# Designing a nanobody against an anti-sigma factor antagonist

The target is an anti-sigma factor antagonist from Succinivibrionaceae, or possibly one domain of it. Its site is a largely helical surface that mixes hydrophobic, small polar and positively charged side chains.

Target sequence: MQVTTSKLENKTLFAIDGRIDATTAPQLENTMLGKTQEASEAVLVDFSNVEYISSAGLRTMLKLAKLCNSKKLALRLFGLKPNVLEVFKVSGFSGIIKINADLNEALSSL

Starting nanobody: QVQLVESGGGSVQAGGSLRLSCAASGTISSIYAMGWFRQAPGKEREGVAALNTRTGETYYADSVKGRFTVSLDNAKNTVYLQMNSLKPEDTALYYCAAGRPWLDDPGWEDYVDYWGQGTQVTVSA

Structure prediction before any mutation:
């Protein structure tokens, strides 16, 4: 699992590649929560190369959402593959974290 | 808003059984997890059992596996905790809990949106 961080104007973009499970979630959490401390305006998370997410991964996304809320940052996830999106839906995460089809749609929702 | 109404607590001797009930009402369509926490005197509150209200997937703490069963009656929006082979260590204040996200993790306390008032379970030796 790889996570890259970039800036898009005043927004922070995380791109995740691979599996988000109990063995990889700690690295993802440390990177995203750490970089989000310095973020402004919005945090965007690119899921287009994410193949699998476990409950450890969902917990990490909840921690990110809570941090963004406390800092008054918008949070948008985008590019979720159908199997990953289904996990978010049946677990109730699609009702508490905004999910868009792609980057352009995520940017337009801001 | 969701209201949780608990019942079924009480006193029992070790080896006995109790069944807790928690009826949910209000805007329950937003609830994806229901379950039970407990807090013994001098200890932190801990997750006991929970279920995903959509898929039926369940979770149990290691200390209660094989002895406790969580279930849901969708028609009544009521979650149950069947507690068998009770031990003095099970003595605690038991809370019904409900939240919007489901996680198969007993530490989901941070994601609970609604709590009951608690019902006492006392197991004597």
């Amino acid at each position: 699992m790889q996570v890259t961080t970039s800036k898009l104007e005043n927004k922070t973009l995380f791109a995740i590649d691979g599996r988000i499970d109990a063995t990889t979630a700690p690295q993802l959490e440390n990177t995203m929560l750490g970089k989000t401390q310095e973020a402004s305006e919005a945090v965007l998370v690119d899921f287009s190369n994410v193949e699998y997410i476990s409950s450890a991964g969902l917990r990490t996304m909840l921690k990110l959402a809570k941090l963004c809320n406390s800092k008054k940052l918008a949070l948008r996830l985008f590019g979720l593959k159908p199997n990953v999106l289904e996990v978010f839906k049946v677990s109730g995460f699609s009702g508490i974290i905004k999910i868009n089809a792609d980057l352009n749609e995520a940017l337009s929702s801001l | 808003q969701v209201q949780l109404v608990e019942s079924g607590g009480g006193s029992v001797q070790a080896g006995g059984s109790l069944r807790l009930s928690c009826a949910a009402s209000g805007t329950i369509s937003s609830i994806y997890a229901m379950g039970w926490f407990r807090q013994a005197p001098g200890k932190e509150r801990e997750g006991v059992a929970a279920l995903n209200t959509r898929t039926g997937e369940t979770y149990y703490a290691d200390s209660v596996k094989g002895r406790f069963t969580v279930s849901l009656d969708n028609a009544k929006n009521t979650v149950y905790l069947q507690m068998n082979s009770l031990k003095p260590e099970d003595t605690a204040l038991y809370y019904c809990a409900a939240g919007r996200p489901w996680l198969d993790d007993p530490g989901w306390e941070d994601y609970v949106d609604y709590w009951g008032q608690g019902t006492q379970v006392t197991v004597s030796a």

All structures and outcomes here are computed predictions, untested by experiment. Numbering runs sequentially along each chain, without an antibody scheme. Every swap is made in the nanobody, and each design is compared with the parent, the best design so far.

## Design 1

What does lysine in place of Arg100, in CDR3, do?

Result: Predicted binding is weaker. Arg100 packs against the target's Ile96, while the lysine variant has no reliable pose. Both are positive, so arginine's shape may matter in this parent.

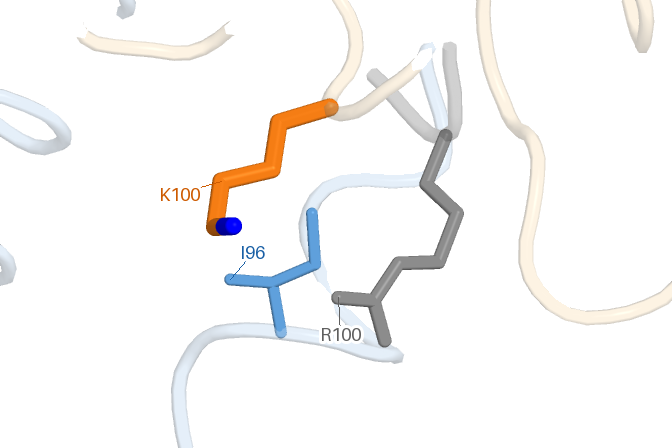
Lysine in place of Arg100 near Ile96, with the old side chain gray, the new one orange and the target blue. Here and below, any dashes link polar atoms that lie close in one sampled model; the text follows the consensus of the predictions, so the two can differ.

## Design 2

What follows from lysine in place of Tyr32, in CDR1, and valine in place of Asp105, in CDR3?

Result: The pair weakens predicted binding. Tyr32 lies against target Val90, Ser91 and Gly92, and Asp105 forms a salt bridge with target Arg59. The ring and the charge go together, and the resulting uncertain pose could reflect either loss.

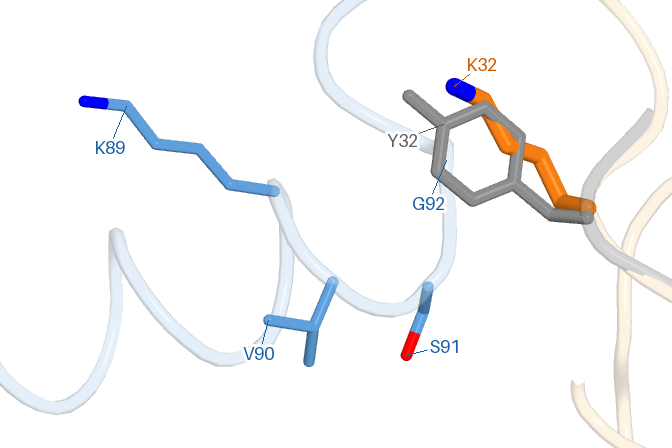
Lysine in place of Tyr32, laid onto the parent's pose beside target residues Lys89 to Gly92.

## Design 3

How does the nanobody fare with leucine in place of Asn52, in CDR2, and glutamate in place of Gly107, in CDR3?

Result: Predicted binding weakens, and no dependable pose emerges. Leucine's side chain cannot reproduce Asn52's hydrogen bond to the backbone of target Val90. Gly107 only grazes target Arg59, and glutamate adds bulk and charge there. Either swap could be responsible.

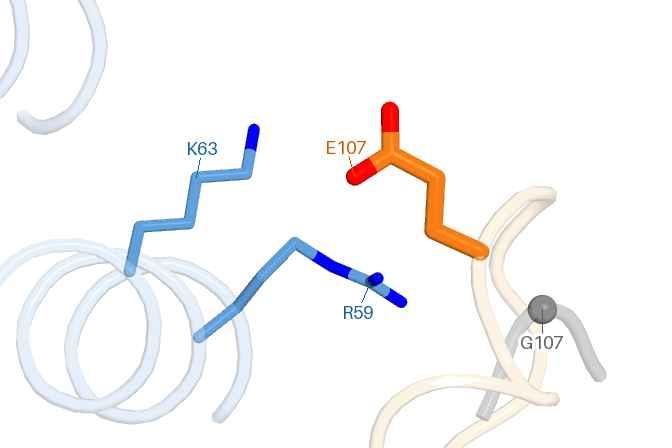
Glutamate in place of Gly107, laid onto the parent's pose near target Arg59 and Lys63.

## Design 4

What about glutamine in place of Asp105 and phenylalanine in place of Tyr111, both in CDR3?

Result: Weaker binding is predicted. Glutamine lacks the charge that pairs with target Arg59, while phenylalanine keeps the ring that Tyr111 rests on target Leu62. The salt bridge is a plausible suspect, but paired swaps and an uncertain pose leave this open.

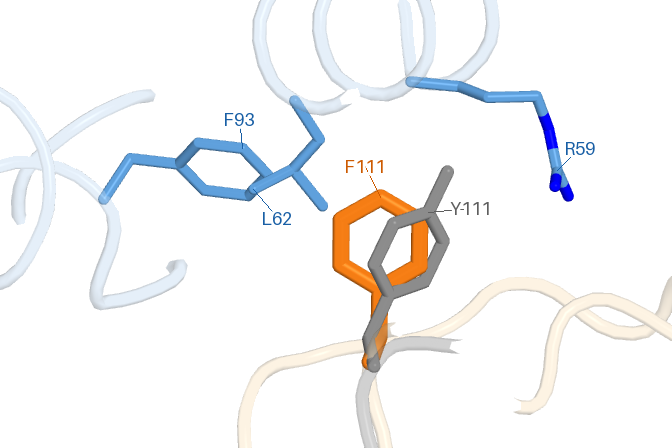
Phenylalanine in place of Tyr111, laid onto the parent's pose near target Arg59, Leu62 and Phe93.

## Design 5

What happens with glutamate in place of Asp105?

Result: Predicted binding is weaker, with no trustworthy pose. Glutamate keeps the negative charge but is one carbon longer, so the salt bridge to target Arg59 may depend on reach as well as charge.

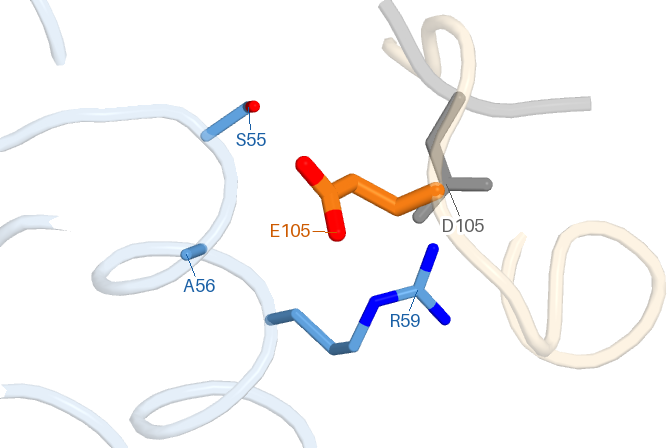
Glutamate in place of Asp105, laid onto the parent's pose beside target Ser55, Ala56 and Arg59.

## Design 6

What is the effect of isoleucine in place of Tyr32?

Result: The swap weakens predicted binding and leaves the pose in doubt. A short, branched side chain may be unable to cover target Val90, Ser91 and Gly92 as tyrosine does.

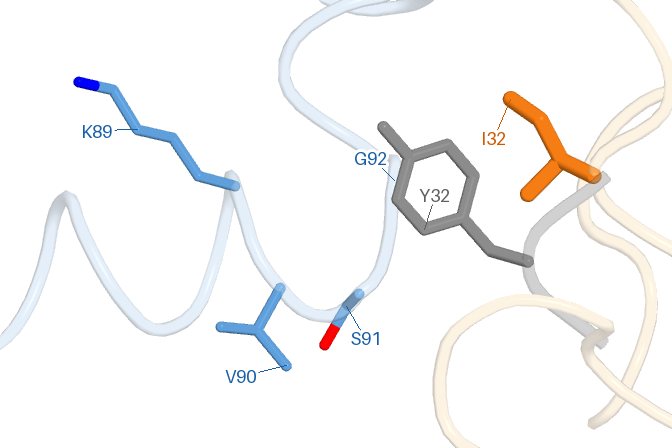
Isoleucine in place of Tyr32, beside target residues Lys89 to Gly92.

## Design 7

What comes of serine in place of Asn52 and proline in place of Leu103, in CDR3?

Result: Predicted binding is weaker, and the placement is unreliable. Serine may be too short for Asn52's bond to the target Val90 backbone. Proline restricts the loop and lacks leucine's reach toward target Ser55, Leu58 and Phe93. Their effects cannot be separated.

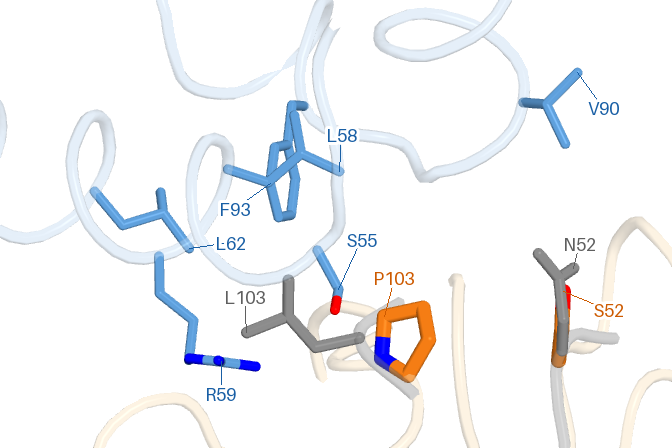
Proline in place of Leu103 and serine in place of Asn52, with target Ser55, Leu58, Val90 and Phe93.

## Design 8

How do isoleucine in place of Pro101 and valine in place of Glu109, both in CDR3, affect the design?

Result: Predicted binding is stronger, and this design becomes the parent. Ile101 packs against target Leu62, Phe93 and Ile96, as proline does. Position 109 has no consistent target contact either way, and the nanobody's Arg100 stops packing on target Ile96. Isoleucine may fill the hydrophobic patch better, but the contacts neither explain the gain nor assign it to one swap.

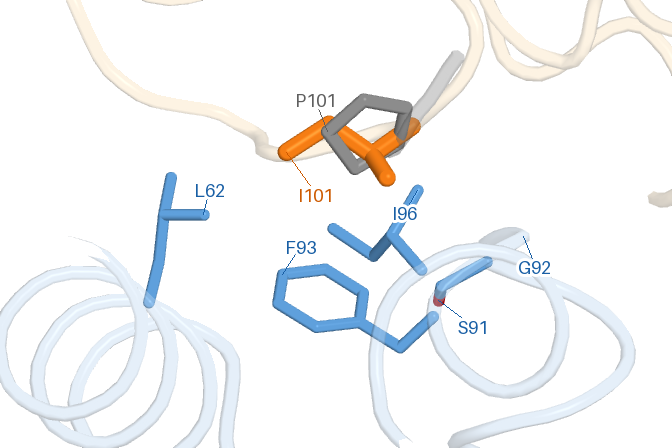
Isoleucine in place of Pro101, among target Leu62, Phe93 and Ile96.

## Design 9

What does leucine in place of Tyr32 do?

Result: Much weaker binding is predicted. Tyrosine's packing on target Val90, Ser91 and Gly92 gives way to an uncertain pose. As with isoleucine, hydrophobic character alone seems insufficient here.

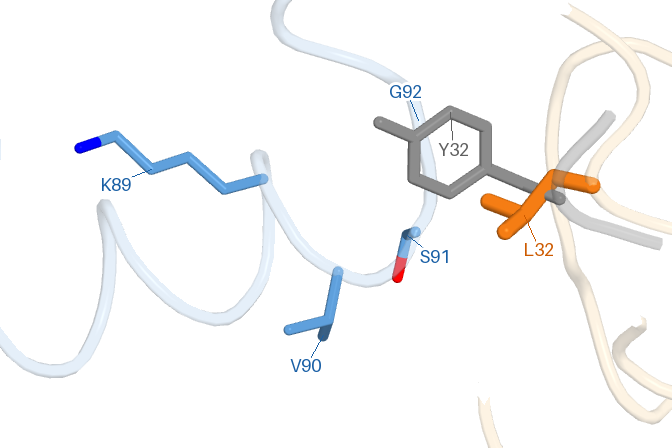
Leucine in place of Tyr32, next to target residues Lys89 to Gly92.

## Design 10

What happens with lysine in place of Arg100 and proline in place of Asp104, in CDR3?

Result: Predicted binding strengthens, and both swaps carry forward. In this parent Arg100 only brushes target Ser91, Gly92 and Ile96, and lysine brushes the first two. Pro104 packs against target Ser55, replacing aspartate's hydrogen bond, and may stiffen the loop usefully.

Lysine may cost less than in design 1 because arginine's packing is already gone. Neither swap can take the credit alone.

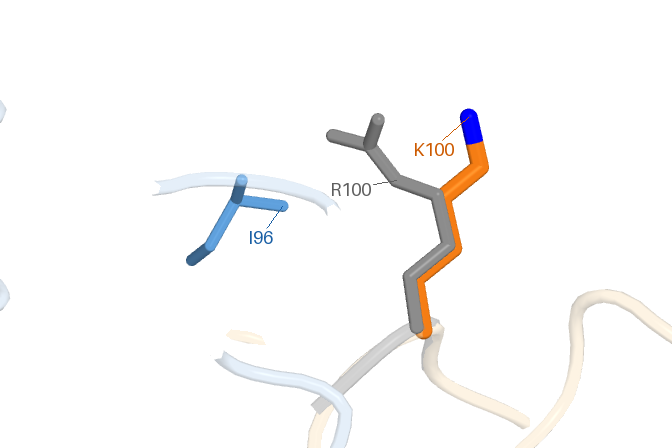
Lysine in place of Arg100, shown with target Ile96.

## Design 11

How does the nanobody respond to valine in place of Tyr111?

Result: Predicted binding is stronger, making this the new parent. By now Tyr111 hydrogen-bonds to target Arg59 and packs on it and Leu62, whereas valine makes only glancing contact with them. Elsewhere, Ile101 gains packing on target Gly92, and Gly107's backbone gains a hydrogen bond to target Arg59. Removing the ring may let CDR3 settle more closely.

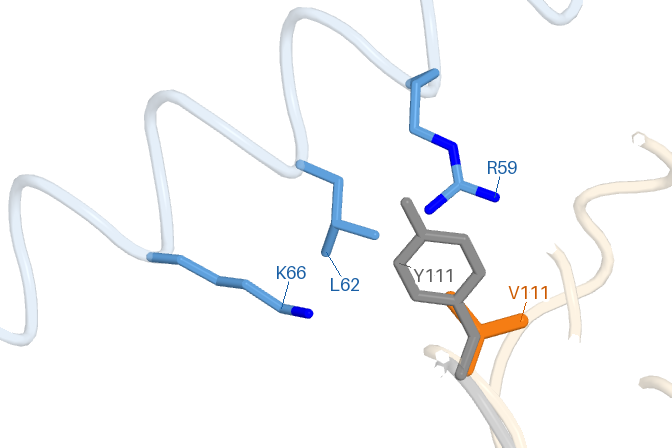
Valine in place of Tyr111, near target Arg59, Leu62 and Lys66.

## Design 12

What follows from histidine in place of Tyr32 and serine in place of Gly107?

Result: Predicted binding is weaker. His32 keeps target Ser91 and Gly92 but loses Val90. Ser107 only skims target Arg59, without the backbone hydrogen bond, and the nanobody's Trp102 stops packing on target Ser91. Any of these losses could contribute.

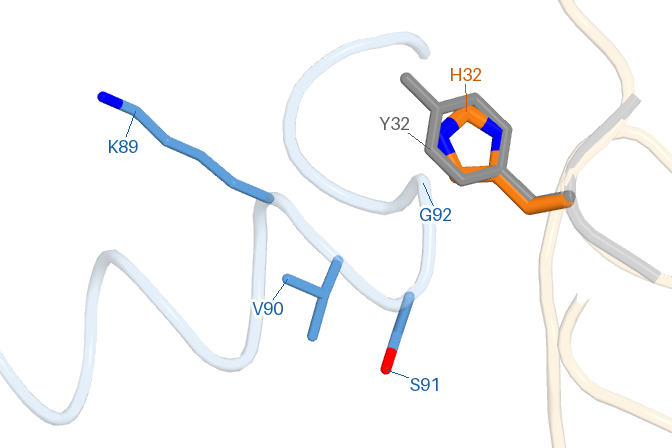
Histidine in place of Tyr32, beside target residues Lys89 to Gly92.

## Design 13

And arginine in place of Tyr32, with asparagine in place of Gly107?

Result: Predicted binding is about the same, so the parent stays. Arg32 packs on target Ser91 and Gly92 and trades Val90 for a hydrogen bond to the Lys89 backbone. Asn107 keeps the backbone bond to target Arg59, while Ile101 loses target Leu62. Arginine's long, flat-ended side chain may partly stand in for tyrosine, with the new bond offsetting lost packing.

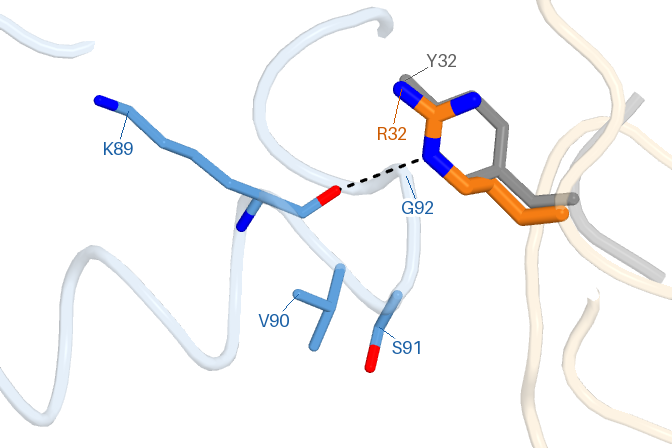
Arginine in place of Tyr32, alongside target residues Lys89 to Gly92.

## Design 14

What does phenylalanine in place of Leu103 do?

Result: Predicted binding becomes far weaker. Leu103 here packs on target Ser55, Leu58, Arg59 and Phe93, and phenylalanine exchanges Ser55 for Leu62. Trp102's packing on target Ser91 and Gly107's bond to target Arg59 both disappear, suggesting that the larger ring displaces the loop.

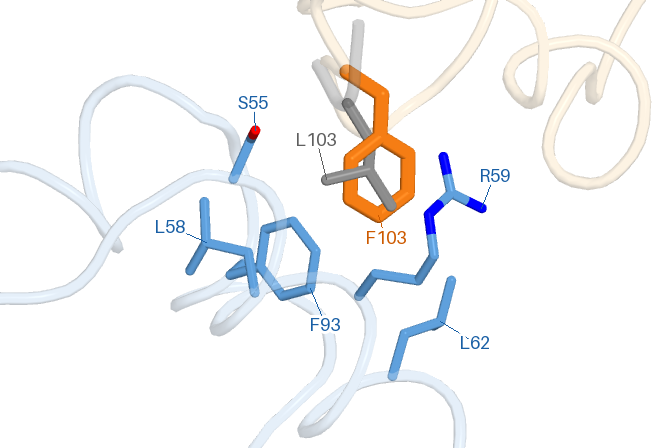
Phenylalanine in place of Leu103, among target Ser55, Leu58, Arg59, Leu62 and Phe93.

## Design 15

What is the outcome with glycine in place of Ile101 and serine in place of Gly107?

Result: The pair makes predicted binding much weaker. Isoleucine's packing on target Leu62, Gly92, Phe93 and Ile96 shrinks to faint contact with Ser91, Phe93 and Ile96. Ser107 packs on target Arg59 without the backbone bond, Leu103 loses that arginine, and Val111 picks up target Leu62. Emptying the hydrophobic patch is probably costly, though serine may share the blame.

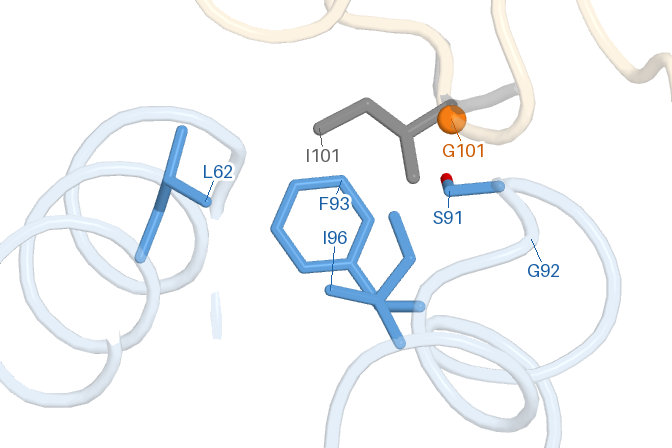
Glycine in place of Ile101, facing target Leu62, Gly92, Phe93 and Ile96.

## Design 16

What about glycine in place of Tyr32 and alanine in place of Leu103?

Result: Far weaker binding is predicted, with no credible pose. The swaps remove the ring lying on target Val90 to Gly92 and most of the side chain meeting target Ser55, Leu58, Arg59 and Phe93. Lost packing at either place could explain it.

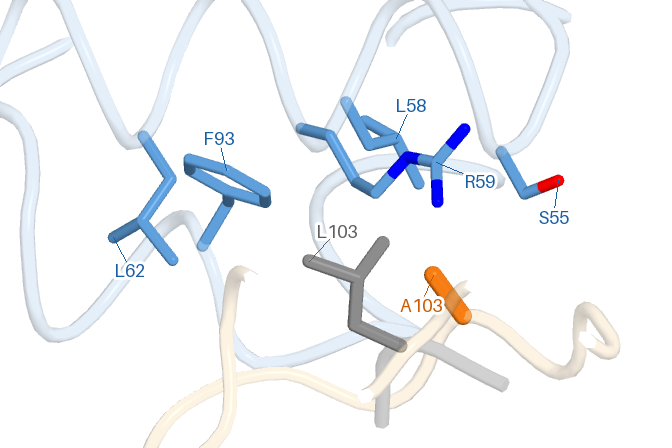
Alanine in place of Leu103, near target Ser55, Leu58, Arg59 and Phe93.

## Design 17

How does the design fare with lysine in place of Tyr32 and phenylalanine in place of Ile101?

Result: Predicted binding is much weaker, and the pose is unresolved. Flexible lysine may cover target Val90 to Gly92 poorly, and phenylalanine may crowd isoleucine's space beside target Leu62, Phe93 and Ile96. Neither swap is tested alone.

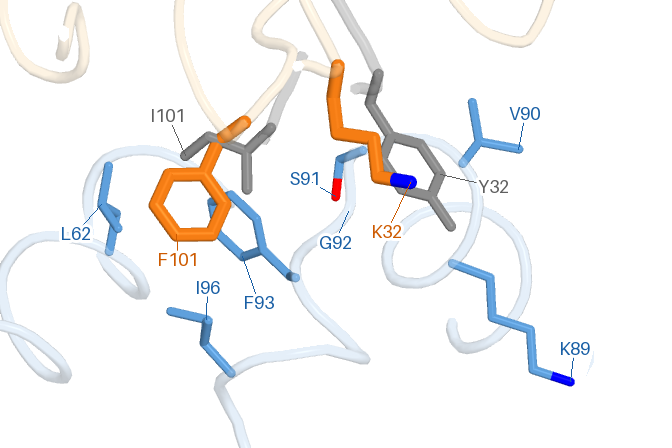
Phenylalanine in place of Ile101 and lysine in place of Tyr32, with target Leu62, Lys89 to Phe93, and Ile96.

## What this target wants from a binder

Design 11 is the best overall, carrying Lys100, Ile101, Pro104, Val109 and Val111. Its predicted binding is far stronger than the starting nanobody's, and its interface is modelled with confidence.

Final nanobody: QVQLVESGGGSVQAGGSLRLSCAASGTISSIYAMGWFRQAPGKEREGVAALNTRTGETYYADSVKGRFTVSLDNAKNTVYLQMNSLKPEDTALYYCAAGKIWLPDPGWVDVVDYWGQGTQVTVSA

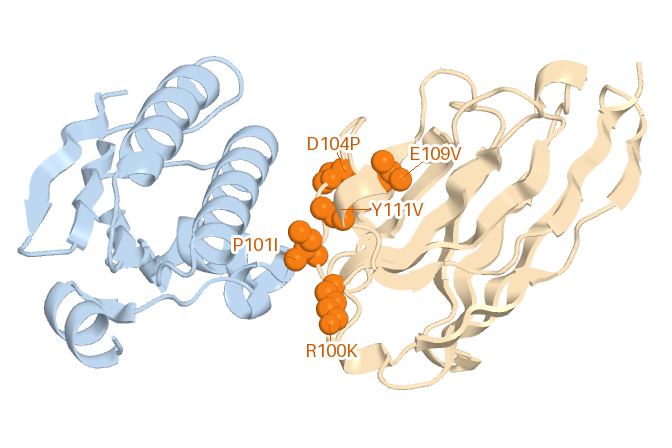
The final complex, with the target pale blue, the nanobody pale orange and side chains that differ from the start as orange spheres.

The predictions favor medium-sized aliphatic side chains, Ile101 and Leu103, on the hydrophobic patch formed by target Leu58, Leu62, Phe93 and Ile96. At target Arg59, they favor Asp105's short acidic side chain and a backbone hydrogen bond from position 107, which accompanies valine in place of the bulky Tyr111.

Along target Val90 to Gly92, they favor the broad ring of Tyr32, with arginine a possible alternative when paired with Asn107. The favored design also keeps Asn52's hydrogen bond to the Val90 backbone, Thr55's packing on Val90, and Trp102's packing and backbone bond with Ser91, though none of these three nanobody residues is swapped alone.

The clearest things to avoid are isoleucine or leucine at nanobody position 32, phenylalanine at 103 and glutamate at 105. Paired swaps also caution against glycine or phenylalanine at 101, alanine or proline at 103, and serine at 107.